Side-chain changes in a minibinder against a Veillonella VRR-NUC domain protein

The target was a VRR-NUC domain protein from Veillonella.

Target sequence: MEWTEKEIEKRLTFNLKKEGCLVYKFISPNNAGVPDRIVIYPGGRVDFIELKTLSGRLSPLQARQIEKLKRIGANVDIVVGLAGADAYLEKVRDAISAARLSETSD

Starting binder sequence: MSRRLRTLSSRFDTLFSQIIYAAIQVGRTGGRESAEWTRIFLRLMEKILRVQDAFARVAREEAQ

The two are predicted to dock like this:
Amino acid sequence: MEWTEKEIEKRLTFNLKKEGCLVYKFISPNNAGVPDRIVIYPGGRVDFIELKTLSGRLSPLQARQIEKLKRIGANVDIVVGLAGADAYLEKVRDAISAARLSETSD
Amino acid sequence: MSRRLRTLSSRFDTLFSQIIYAAIQVGRTGGRESAEWTRIFLRLMEKILRVQDAFARVAREEAQ
């Protein structure tokens, strides 16, 4: 089953917010190819994400900008399709759970 | 693109660079220092969202 980018975005955003994340979307006026979604975990961790459908492809500009961000140490994920979005959500859930456990031990 | 829009675009780019740096520092540091970087990051997010809104407004005005 292939969902539209809008449908995948809506499902992912809803579930991320349910986990306590902040989710921002913005469009860079000058820099096409910059990831346009940012996810902030309850503990403050920041991910930049680029969401694509199964048929979607990164433009050469997107690929260059993502590689540049990764090289300087930013957390960047390319989230492909519904399965990719669900896998990303599970990663977020696991990270939140791990952070809560370390809170009790300091 | 008009001068007004170029100015807002330049401000967006500067803020986005600062946001990236702050995000990296949240991940690199820990404890109180990381919490301070998170606060900085969130303040920068507020600023960039205002710039984005201003850009959209000016773009609509100039498209008339």

All structures and changes in binding described here were predicted by computation, and none was measured.

The first mutant combined Ile20Phe and Phe55Met. Ile20, in the binder's first helix, had rested against target Phe48 and Leu69, while Phe55, in the second helix, had covered target Pro29. The pair was predicted to destabilize the complex greatly relative to the starting design. No reliable binding arrangement emerged. A phenyl ring may have been too bulky at position 20, although its effect could not be separated from that of the methionine.

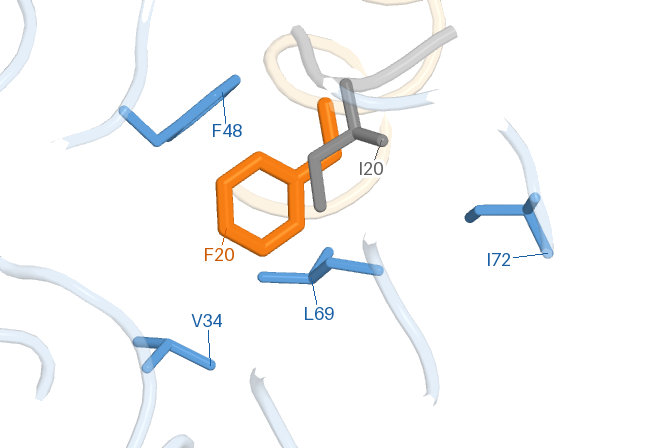
Ile20Phe beside target Val34, Phe48, Leu69 and Ile72, with the old side chain in gray, the new one in orange and target residues in blue. Only one of the repeated predictions is pictured each time, with dashes for its possible hydrogen bonds; a bond that most other predictions lack is treated as absent in the text.

Ser9Tyr replaced a small residue of the first helix that had formed a hydrogen bond to Asn30 in a target loop. This edit was predicted to destabilize the complex and was dropped. The binder could not be placed with confidence, but a plausible explanation was that the loop left too little room for a large aromatic side chain.

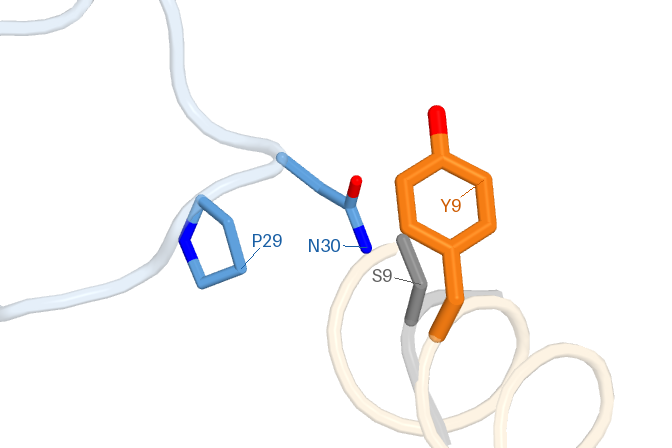
Ser9Tyr near target Pro29 and Asn30.

Phe12Asn and Phe41Gln exchanged an aromatic ring on each binder helix for an amide. Phe12 had lain against target Ser28 and Pro29, and Phe41 against the target's strand residues Ile38, Ile40 and Val46. Together the edits were predicted to destabilize the complex severely. The new contacts were uncertain. Amides are costly to remove from water without hydrogen-bond partners, so either or both probably made a poor match for these largely nonpolar surfaces.

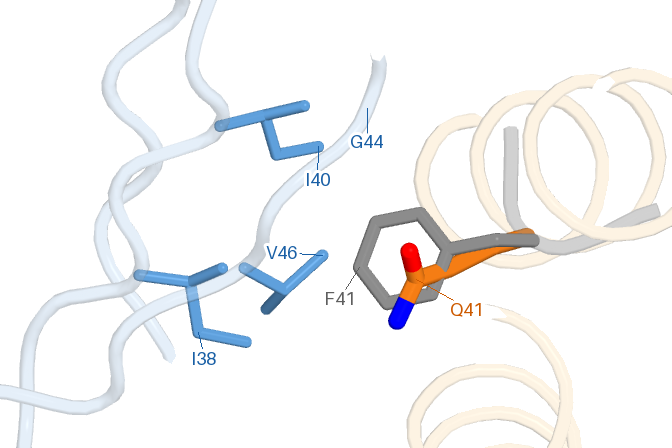
Phe41Gln with target Ile38, Ile40, Gly44 and Val46.

Phe16Ser altered a residue of the first helix that had contacted target Phe26, Val34 and Phe48. On its own, it was predicted to destabilize the complex greatly, and it yielded no dependable structure. Serine was presumably too short and too polar to cover the hydrophobic patch that the ring had occupied.

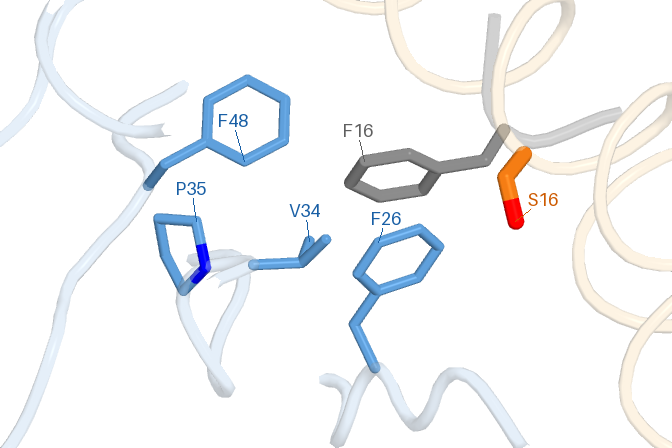
Phe16Ser among target Phe26, Val34, Pro35 and Phe48.

Leu42Ile changed a residue of the second helix that had only grazed target Leu22, Tyr24 and Ile40. The exchange was predicted to destabilize the complex, so the starting design remained the best design so far. The mutant's placement was unresolved, and leucine's faint contacts did not explain the loss. Isoleucine branches closer to the backbone and may have fitted the helix less well.

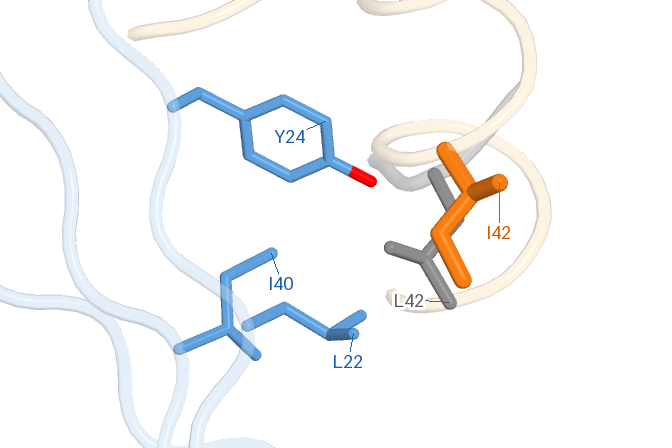
Leu42Ile opposite target Leu22, Tyr24 and Ile40.

Ser9Ala removed the hydroxyl from the binder residue that had been hydrogen-bonded to target Asn30. The predicted stability of the complex was essentially unchanged, and the edit was not kept. Ala9 settled against target Pro29, while binder Asp13 gained packing against Asn30. Either the serine's hydrogen bond was worth little, as is common where water competes, or the new contacts made up for it.

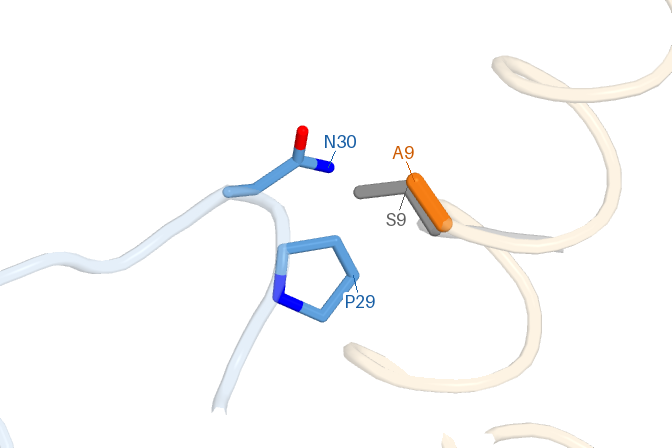
Ser9Ala next to target Pro29 and Asn30.

The next mutant carried Asp13Asn and Phe55His. Binder Asp13 had made a hydrogen bond to target Asn30, and Phe55 had sat on target Pro29. The combination was predicted neither to stabilize nor to destabilize the complex appreciably and was set aside. Asn13 kept only a marginal contact with Asn30, whereas His55 still covered Pro29. Unless the edits offset each other, the hydrogen bond was dispensable and a more polar ring could serve against the proline.

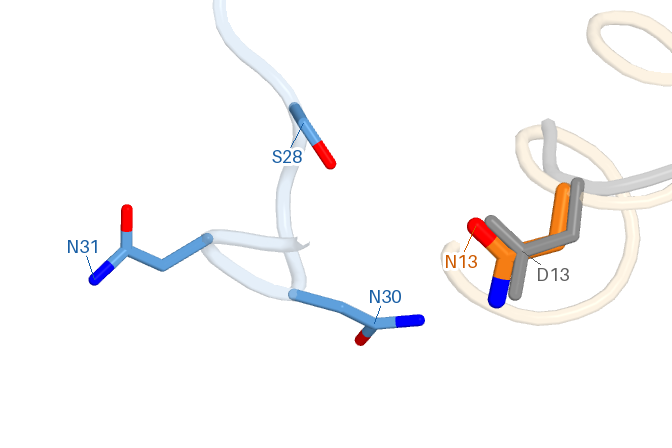
Asp13Asn alongside target Ser28, Asn30 and Asn31.

Ile20Val and Gly27Asn both lay in the first helix. Ile20 had touched target Phe48 and Leu69, and Gly27 had made no consistent contact with the target. This mutant was predicted to stabilize the complex greatly and became the best design so far, with both edits carried forward. Val20 retained the isoleucine's partners, Asn27 formed a hydrogen bond to the backbone of target Val46, and binder Val26 also came to rest on Val46. The added attachment to a target strand offered a likely reason, although a better fit of the smaller valine or the replacement of a flexible glycine in the helix could also have contributed.

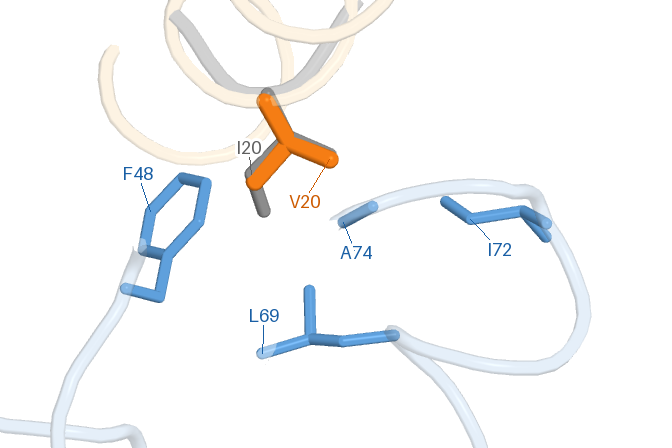
Ile20Val facing target Phe48, Leu69, Ile72 and Ala74.

On this new background, Ile24Arg was paired with Phe55Ile. Binder Ile24 had nestled against target Ile72, Gly73 and Ala74, where a helix gives way to a loop, and Phe55 against target Pro29. The edits were predicted to destabilize the complex strongly and were discarded. Arg24 still touched Ile72 and Gly73 and added a hydrogen bond to the Ile72 backbone, but no longer met Ala74. Ile55 stayed on Pro29. The hydrogen bond may not have repaid the cost of putting a long, charged side chain in a nonpolar site, though the missing ring at position 55 could also have mattered.

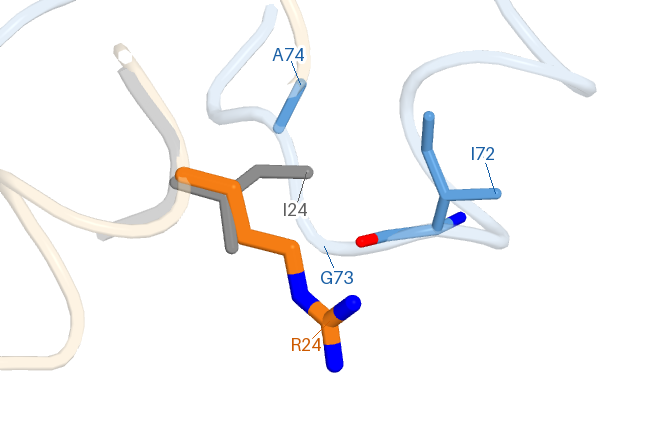
Ile24Arg at target Ile72, Gly73 and Ala74.

Ala23Asp and Met45Tyr changed binder residues that faced the target's strands. Ala23 had fitted against target Val46 and Phe48, and Met45 against target Tyr24 and Ile38. A large destabilization of the complex was predicted, and neither edit was retained. No trustworthy structure was available to show why. Burying a carboxylate against hydrophobic residues would be costly, and a rigid tyrosine might not fit where a flexible methionine had.

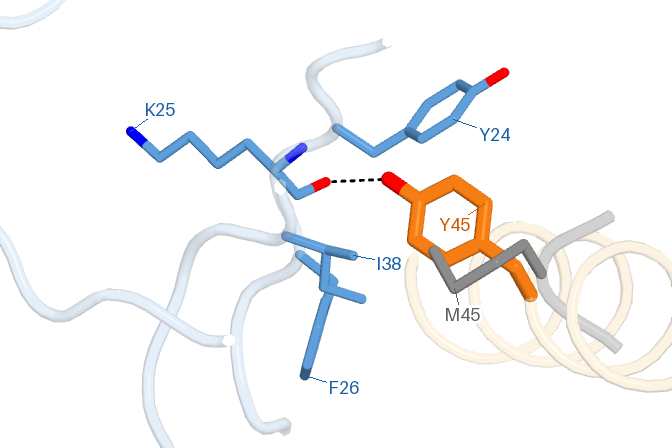
Met45Tyr with target Tyr24, Lys25, Phe26 and Ile38.

Another mutant joined Phe12Asn to Phe41Tyr. In the best design so far, Phe12 had contacted target Phe26, Ser28 and Pro29, and Phe41 had contacted target Ile38, Ile40 and Val46. These edits were predicted to destabilize the complex severely, and the binding geometry was left in doubt. Both mutants containing Asn12 had now fared very poorly, which suggested a need for a large side chain there. Each also put a polar group at position 41, however, so neither isolated the cause.

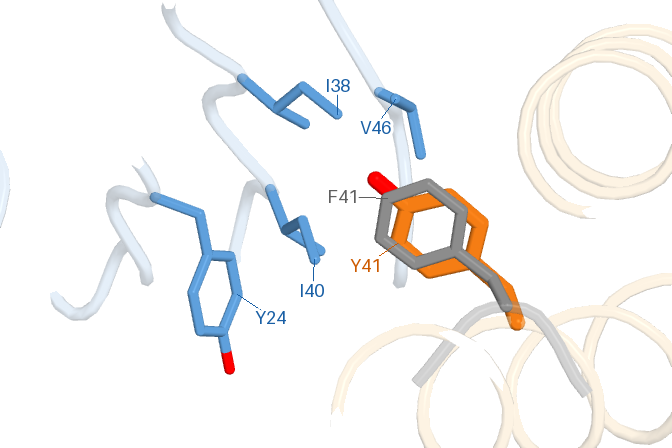
Phe41Tyr near target Tyr24, Ile38, Ile40 and Val46.

Ser9Ala was then made in the binder carrying Val20 and Asn27, where the serine had only brushed target Pro29 and Asn30. It was predicted to leave the complex about as stable as before, and serine stayed. Ala9 again met Pro29, and binder Asp13 again packed against Asn30. The same result in two backgrounds suggested that the hydroxyl mattered less than the small size of the residue.

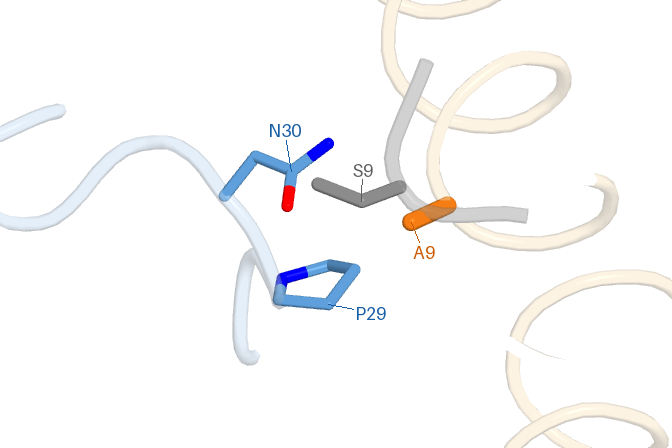
Ser9Ala beside target Pro29 and Asn30.

Phe12Trp and Phe16Tyr modified rings one turn apart on the first helix. Phe12 had lain along target Phe26, Ser28 and Pro29, and Phe16 had met target Phe26, Val34 and Phe48. Predicted to stabilize the complex, the pair was taken into the best design so far. Trp12 kept the earlier contacts, reached target Ile27 and Asn31, and formed a hydrogen bond to the Ile27 backbone, while Tyr16 kept the same partners as Phe16. Elsewhere, binder Asn27 gained packing on target Val46, and binder Gln52 gained a hydrogen bond to the backbone of target Lys25 and packing on Ile27. The indole, with its broad face and NH donor, seemed well suited to this loop, but its share of the gain could not be separated from the tyrosine's.

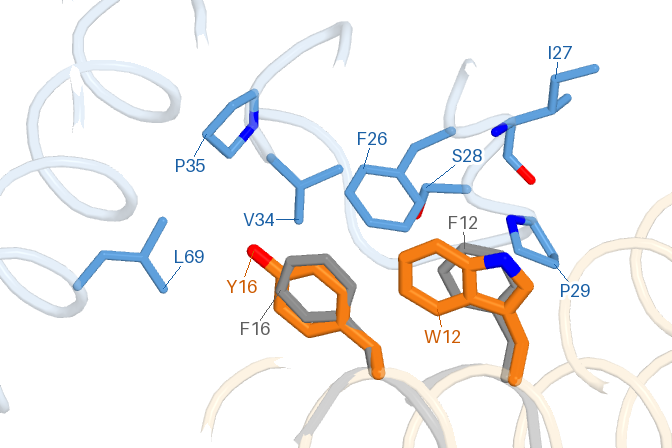
Phe12Trp and Phe16Tyr with target Phe26, Ile27, Ser28, Pro29, Val34, Pro35 and Leu69.

Met1Leu and Ile48Tyr followed. Met1, at the binder's amino terminus, had made glancing contact with target Asn30, and Ile48, in the second helix, had leaned on target Phe26. The mutant was predicted to destabilize the complex and was not adopted. Leu1 had no persistent partner on the target. Tyr48 stayed on Phe26 and hydrogen-bonded to the backbone of target Ile27, while binder Asp13 and Tyr16 gained contacts with target Asn30 and Asn31, respectively. However, binder Trp12 lost target Phe26, Tyr16 lost target Phe48, and Gln52 lost its bond to target Lys25. The larger residue may have gained its own hydrogen bond by displacing well-placed neighbors, although an effect of Leu1 was not excluded.

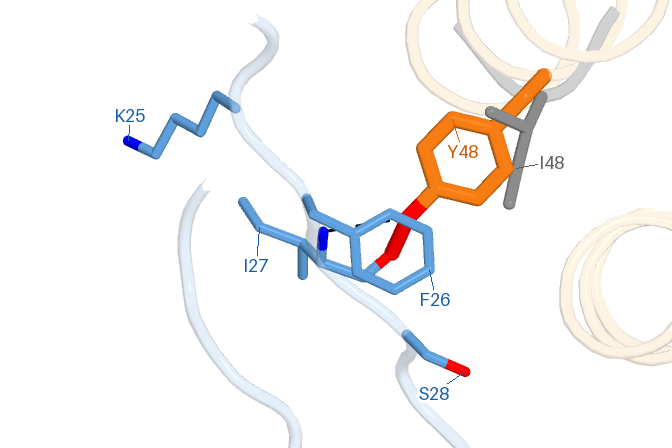
Ile48Tyr along target Lys25, Phe26, Ile27 and Ser28.

Met1Asn was combined with Val20Leu. Met1 had scarcely reached target Asn30, whereas Val20 had sat against target Phe48 and Leu69. The prediction was that these edits would destabilize the complex, and both were dropped. Asn1 made no lasting target contact, Leu20 kept the valine's partners, and binder Tyr16 parted from Phe48. These contacts did not clearly explain the result. A preference for a compact side chain at position 20 would fit the phenylalanine, valine and leucine mutants, but each carried a second edit.

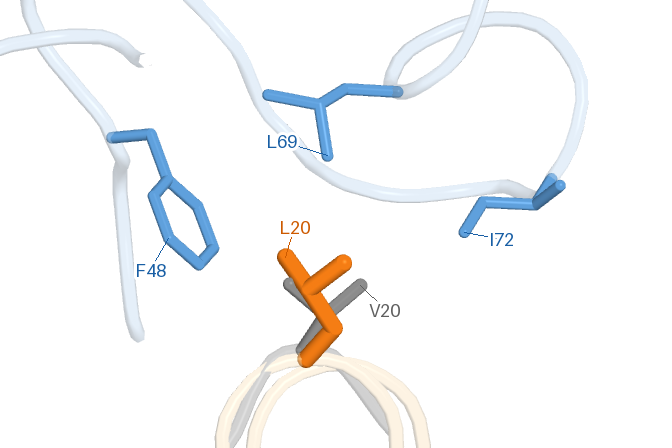
Val20Leu opposite target Phe48, Leu69 and Ile72.

Phe41Leu put an aliphatic side chain in place of the ring on the second helix that had covered target Ile38, Ile40 and Val46. This single edit was predicted to stabilize the complex and was kept. Leu41 held on to Ile40 and Val46 but not Ile38, and neighboring binder Leu42 now packed against target Leu22. Binder Tyr16 lost target Phe48 here too, so that loss was not in itself a sign of a poorer design. A smaller but still nonpolar residue probably let the helix sit more comfortably on the target's strands.

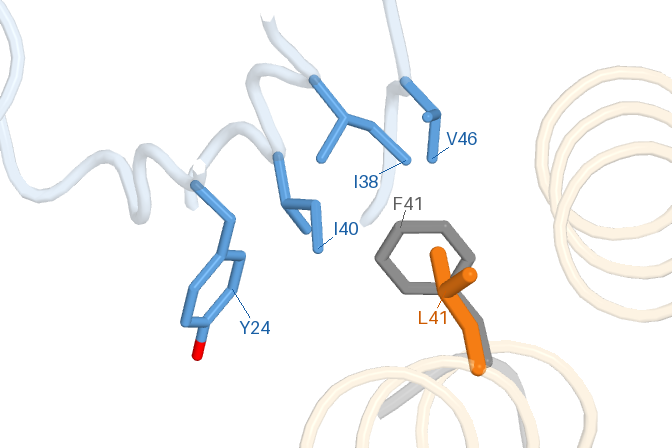
Phe41Leu facing target Tyr24, Ile38, Ile40 and Val46.

The best design overall carried Phe12Trp, Phe16Tyr, Ile20Val, Gly27Asn and Phe41Leu. Together these edits were predicted to stabilize the complex greatly relative to the start, and the interface was modelled with confidence.

Final binder sequence: MSRRLRTLSSRWDTLYSQIVYAAIQVNRTGGRESAEWTRILLRLMEKILRVQDAFARVAREEAQ

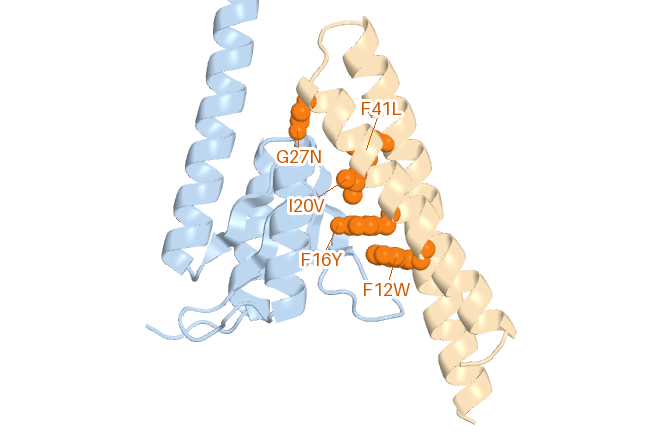
The whole final complex, with the target in pale blue, the binder in pale orange and the side chains that differ from the start as orange spheres.

Against this target, the predictions favored a closely fitted hydrophobic face spanning both binder helices, supported by hydrogen bonds to the target backbone. Aromatic residues were preferred at binder positions 12 and 16, best as tryptophan and tyrosine together, covering target Phe26 to Pro29 and Val34. Nonpolar Val20, Ala23 and Ile24 of the binder met the target surface running from Val46 and Phe48 to Leu69 and Ala74. On the second helix, leucine was favored over phenylalanine at 41 and over isoleucine at 42, with Met45 and Ile48 continuing the packing toward target Phe26. In the best design, binder Trp12, Asn27 and Gln52 bonded to the backbone of target Lys25, Ile27 or Val46, whereas hydrogen bonds to target Asn30 appeared optional.

The predictions disfavored a bulky ring at binder position 9, where serine and alanine served equally, and a small polar residue at 16. With less certainty, because the edits came in pairs, they also argued against charges at 23 and 24, asparagine at 12, polar groups at 41, and larger side chains at 20, 45 and 48. Added hydrogen bonds accompanied predicted gains only where the surrounding nonpolar packing was preserved.